Client: My target is a peptidase M48 domain-containing protein from Kribbella jiaozuonensis: MKEQHGRWIRGPGQNQIELAPALVADPVALIAIYAHEVGHELLLGSDRISLTRRPDHEPLTDLITVFYGLGIFTANAAYERRPRPNGRGKQPMARGYLREAALAEALAYYALLRGERRPDWDRHLDPPVRRGMRNQLAILHR

The starting design is an 80-residue minibinder: DEAILNQRVLRRGDAVVARGFIRMPREEAERLARELRRFLDPLAAFGLVAYRIELRDEPDGRATIDLELAPAGTDLDAFD

How does it sit?

Consultant: Structures and binding effects here are all predictions from computer models, not measurements. The binder's first strand pairs with the target's strand around Ile17, while its sheet covers the target's Tyr34 to Leu42. Its helix runs from the target's Pro27 past Phe73 to Trp121 and His124. Each step modifies the best design so far, the reference.

Client: What do Gln7Ile, Ile22His and Leu67Phe do together?

Consultant: Predicted binding is essentially unchanged, so the reference stays. The pose shifts, and Ile7's backbone pairs with the target's Ile17 instead of Asn15. Phe67 keeps leucine's contact with the target's Tyr34, and His22 finds no lasting partner.

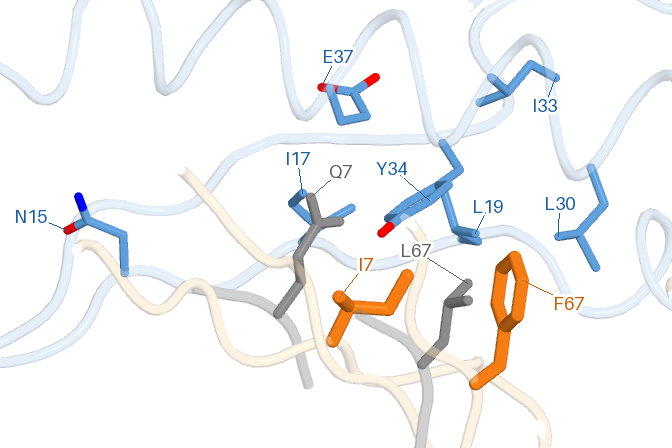
Gln7Ile and Leu67Phe with the target's Asn15, Ile17 and Tyr34; old side chains are gray, new ones orange and target residues blue. The close-ups each come from a single predicted structure, whose polar contacts are dashed; the text follows the consensus of the predictions, so the two can differ.

Client: And Leu48Arg, in a binder loop?

Consultant: It is predicted to weaken binding. Leucine lies against the target's Tyr110 and Trp121. Arginine gains a salt bridge to the target's Glu116, but leaves Tyr110 and approaches the like-charged Arg114, which may outweigh the gain.

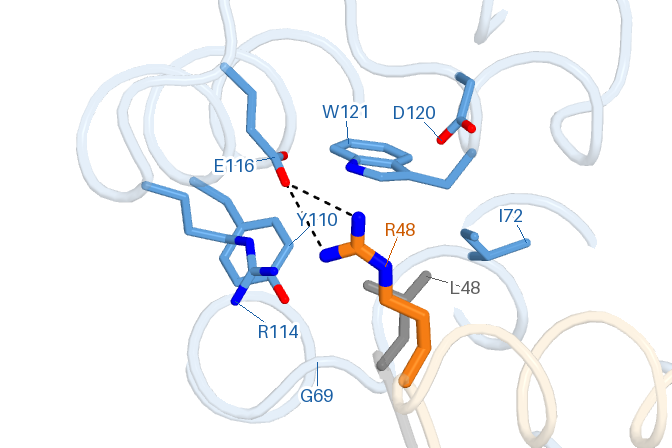
Leu48Arg with the target's Tyr110, Arg114, Glu116 and Trp121.

Client: What about Ala18Ser, Phe39Arg and Phe46Tyr?

Consultant: The predicted effect is positive, making this the reference. Ser18 still touches the target's Tyr34, and Arg39 its Pro27 and Val28. Tyr46 retains the target's Asp120 and Trp121 but no longer rests on Arg123. These contacts don't explain the gain, and no single substitution can be credited.

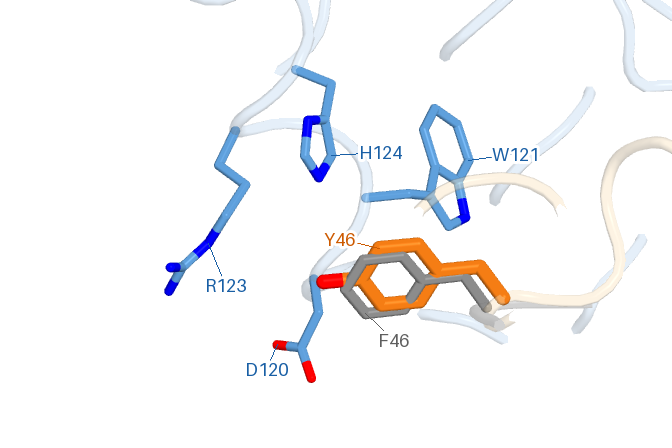
Phe46Tyr with the target's Asp120, Trp121 and Arg123.

Client: Suppose we combine Arg8Ile, Gly20Val and Tyr46Phe?

Consultant: That scores far below the reference. Ile8 loses arginine's hydrogen bond to the target's Gln14, Val20 presses on its Tyr34 where glycine scarcely reached, and Phe46 keeps tyrosine's contacts. Lost polarity or crowding could be responsible.

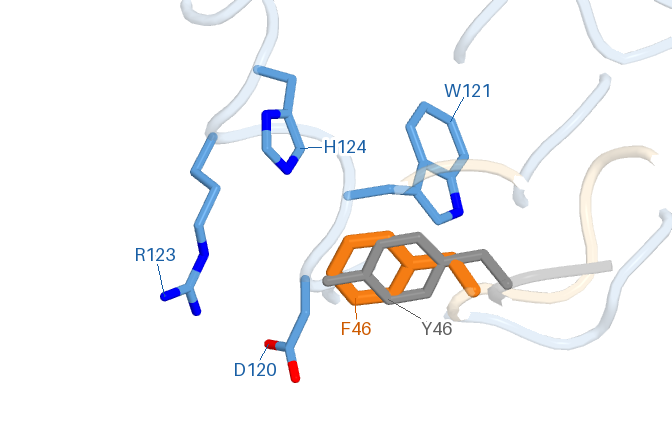
Tyr46Phe with the target's Asp120 and Trp121.

Client: How does Arg8His fare alone?

Consultant: It scores level with the reference, so Arg8 stays. Histidine preserves the hydrogen bond to the target's Gln14 and also touches Gln16, suggesting that another polar side chain can serve on this strand.

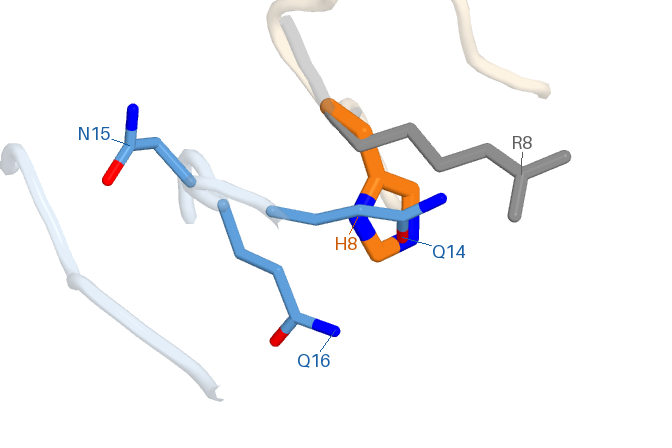
Arg8His with the target's Gln14 and Gln16.

Client: And Tyr46Glu, in the binder's helix?

Consultant: This is predicted to strengthen binding and is carried forward. Tyrosine lay on the target's Asp120 and Trp121; glutamate forms a salt bridge with its Arg123 and a hydrogen bond with His124. Charge pairing plausibly helps, although the binder's Leu5 also settles against the target's Pro21 and Val24.

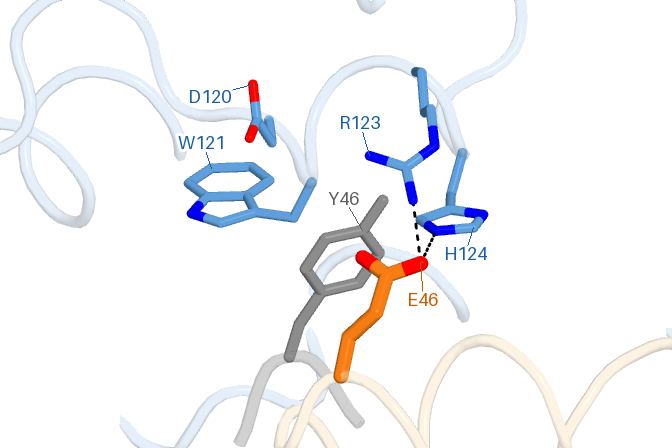
Tyr46Glu with the target's Asp120, Trp121, Arg123 and His124.

Client: What happens with Leu69Tyr?

Consultant: It is expected to hurt greatly. Leucine, on the binder's fourth strand, meets the target's Tyr34 and Ala35. Tyrosine trades Tyr34 for the target's Leu70, and its larger, hydroxyl-bearing ring probably fits this nonpolar patch poorly.

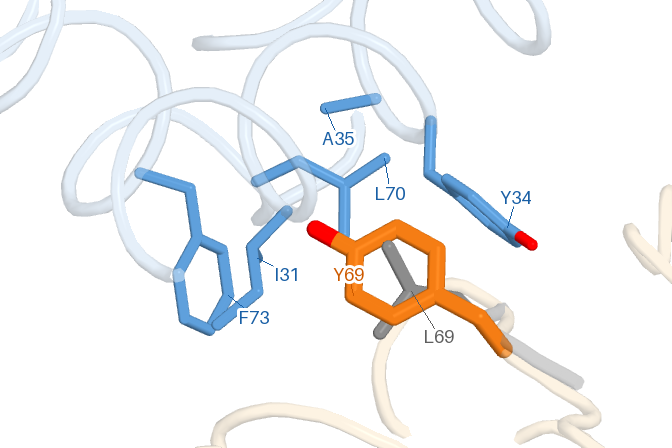
Leu69Tyr with the target's Tyr34, Ala35 and Leu70.

Client: Consider Gln7Arg, Pro42Phe and Ala70Ser.

Consultant: The predicted effect is strongly negative. The pose moves, and Arg7 loses glutamine's backbone pairing with the target's Ile17 and packing against Leu19, Tyr34 and Glu37. Phe42 gains contact with the target's Ile72 and Phe73, while Ser70 remains peripheral. Disrupted strand pairing may be the cost, but the substitutions can't be separated.

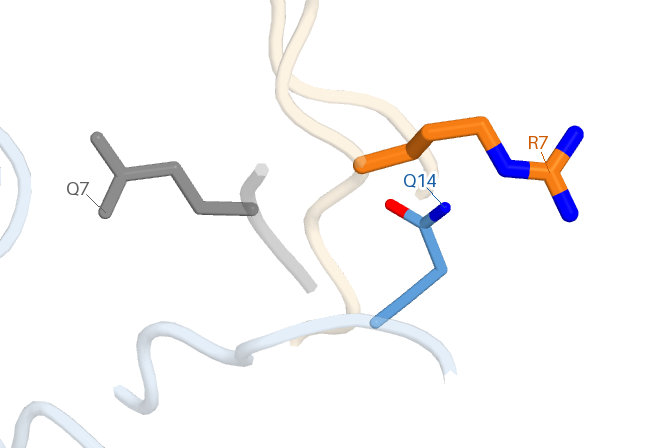
Gln7Arg with the target's Gln14, the old binder laid onto the new pose.

Client: What does Arg11Leu do?

Consultant: It is predicted to weaken binding sharply. Arginine, on the first strand, forms a salt bridge with the target's Glu41 and hydrogen-bonds to its backbone. Leucine holds no stable contact, so that charge pair appears to be an anchor.

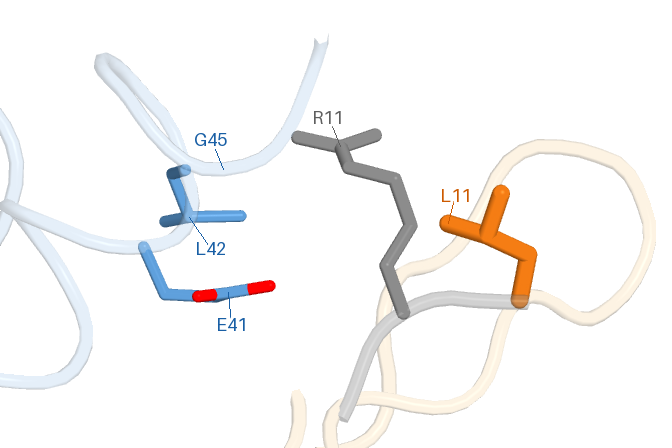
Arg11Leu with the target's Glu41 and Leu42.

Client: And Leu5Ile?

Consultant: No real change is predicted, and Leu5 stays. Isoleucine still touches the target's Leu19 and Val24, though the Pro21 contact and the backbone bond to Leu19 disappear. Either aliphatic shape seems acceptable.

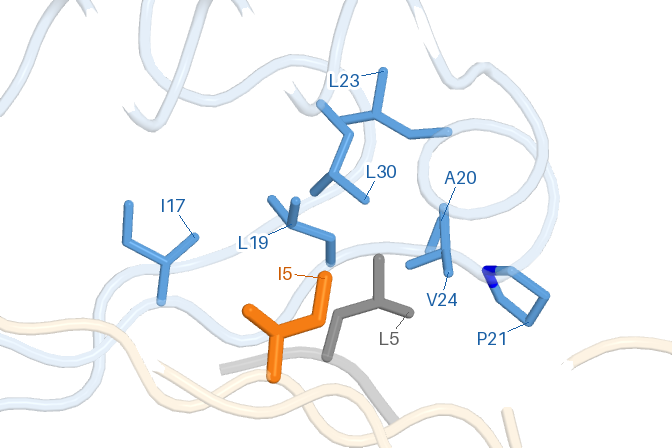
Leu5Ile with the target's Leu19, Pro21 and Val24.

Client: How about Leu43Ala?

Consultant: It is expected to help, and becomes the reference. Leucine touched the target's Phe73 and His124; alanine keeps only Phe73. The binder's Pro42 now rests on His124, and its Glu46 moves from there to the target's Trp121. A smaller side chain may let the helix seat better.

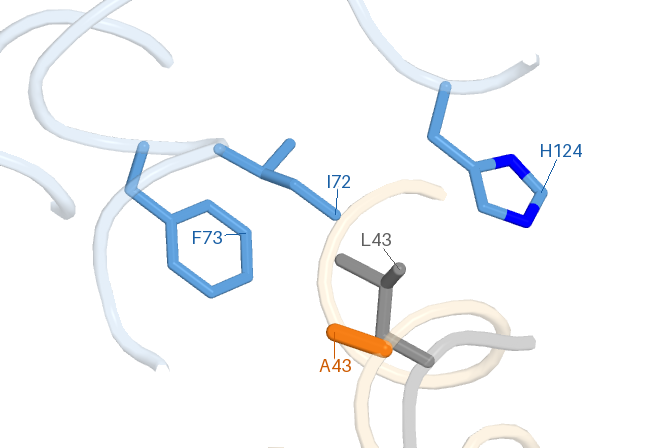
Leu43Ala with the target's Phe73 and His124.

Client: What about Glu2Ala, near the binder's amino terminus?

Consultant: That scores below the reference. Glutamate rested on the target's Pro21, whereas alanine touches its Glu18. The binder's Leu5 switches backbone partner from the target's Leu19 to Ile17, so altered strand pairing may explain it.

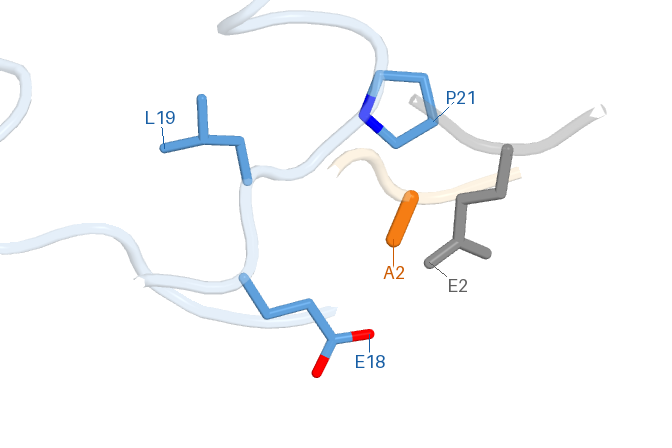
Glu2Ala with the target's Glu18, Leu19 and Pro21, the old binder laid onto the new pose.

Client: And Arg8Leu?

Consultant: A large negative effect is predicted. Arginine lay against the target's Gln16; leucine instead touches its Ile17 and Glu41 and pairs with Asn15's backbone. The binder's Leu5 loses its bond to the target's Leu19. Since histidine was tolerated, polarity here may help keep the strand aligned.

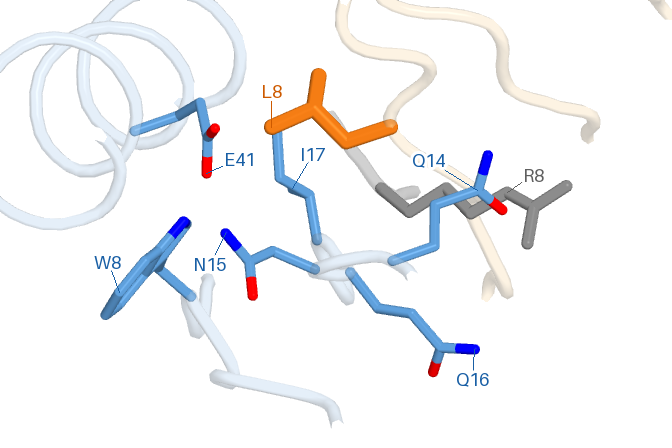
Arg8Leu with the target's Asn15, Gln16, Ile17 and Glu41.

Client: What of Phe21Leu, on the second strand?

Consultant: It is expected to hurt. Both side chains only graze the target's Tyr34, so direct contacts explain little. The binder's Ser18 loses its hydrogen bond to that residue's backbone, perhaps because phenylalanine supports the binder's sheet.

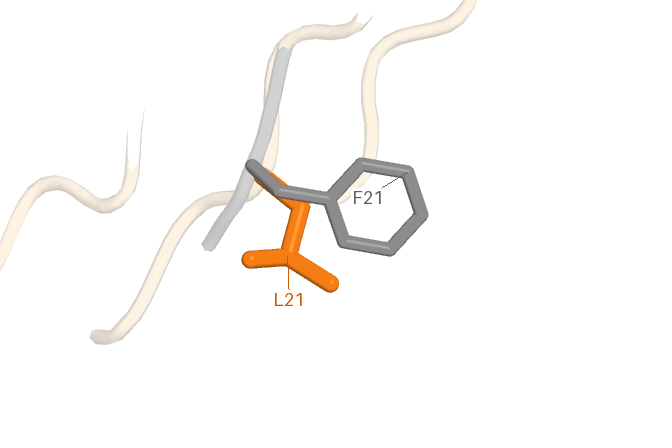
Phe21Leu, with no target residue near enough to draw.

Client: Take Asn6Arg, Gln7Leu and Asp80Arg together.

Consultant: They score well below the reference. Arg6 gains a salt bridge to the target's Glu18, but Leu7 gives up glutamine's contacts with its Tyr34 and Glu37. Position 80 stays off the interface. The new charge pair evidently isn't enough, though the cause remains unresolved.

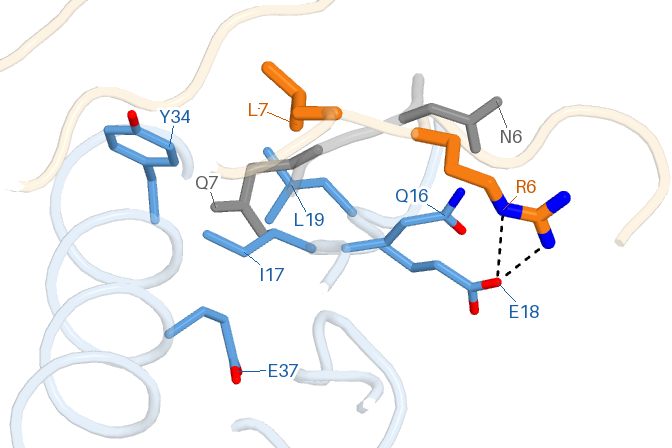
Gln7Leu and Asn6Arg with the target's Glu18, Tyr34 and Glu37.

Client: And Gln7Phe, Arg8Tyr and Leu48Tyr?

Consultant: The combination is predicted to weaken binding greatly. Phe7 loses the target's Glu37, and Tyr8 moves from its Gln16 to Gln14. Tyr48 trades the target's Gly69 for Ile72 and Tyr110, keeping Trp121. The rings may be too bulky, but none is individually implicated.

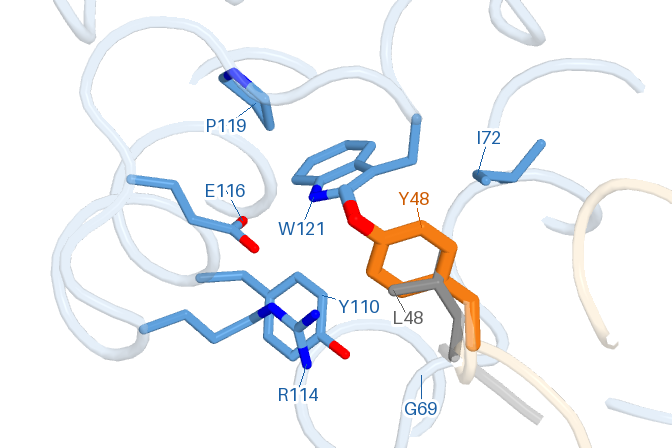
Leu48Tyr with the target's Gly69, Ile72, Tyr110 and Trp121.

Client: What does Leu48Trp do?

Consultant: Its predicted effect is heavily negative. Tryptophan keeps the target's Trp121 and reaches Ile72 and Arg114, but leaves Gly69, and strand pairing changes at the binder's Leu5. Together with the arginine and tyrosine results, this suggests little room for anything larger than leucine.

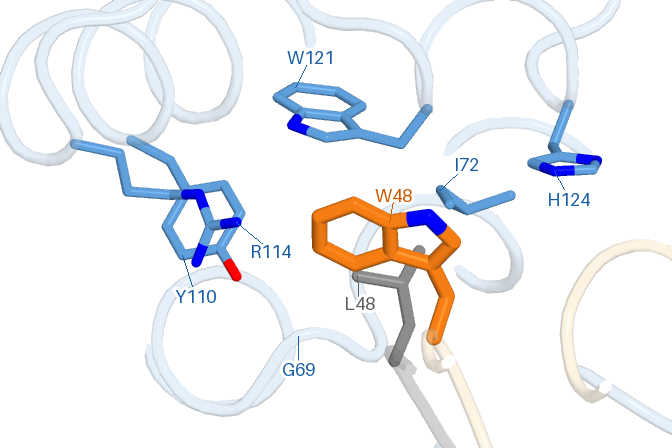
Leu48Trp with the target's Gly69, Ile72, Arg114 and Trp121.

Client: Which design is best overall?

Consultant: The one carrying Ala18Ser, Phe39Arg, Leu43Ala and Phe46Glu. It scores far above the start, with a confidently predicted interface: DEAILNQRVLRRGDAVVSRGFIRMPREEAERLARELRRRLDPAAAEGLVAYRIELRDEPDGRATIDLELAPAGTDLDAFD

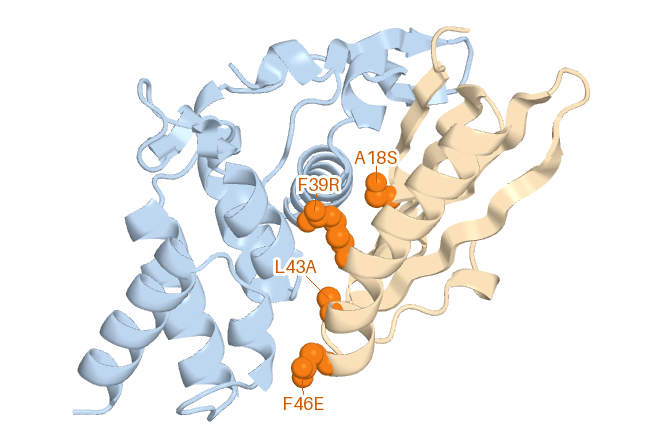
The final complex, with the target pale blue, the binder pale orange and side chains differing from the start as orange spheres.

Client: So what does this target want from a binder?

Consultant: The predictions favor a first strand paired with the target's Ile17 and Leu19. That strand does best with glutamate at 2, leucine or isoleucine at 5, arginine or histidine at 8, and Arg11 facing the target's Glu41. Gln7 is the cautious choice, as its replacements came only in combinations.

In the sheet, they favor keeping Phe21, and Leu69 against the target's Tyr34 and Ala35. In the helix, they favor a small residue at 43 beside the target's Phe73 and glutamate at 46 near its Arg123, followed by loop residue Leu48 against its Trp121. Ser18 and Arg39 are supported only as part of a group.

They argue against extra bulk at 48 or 69, leucine at 8 and losing the charge pair at 11. An added salt bridge alone doesn't ensure stronger predicted binding.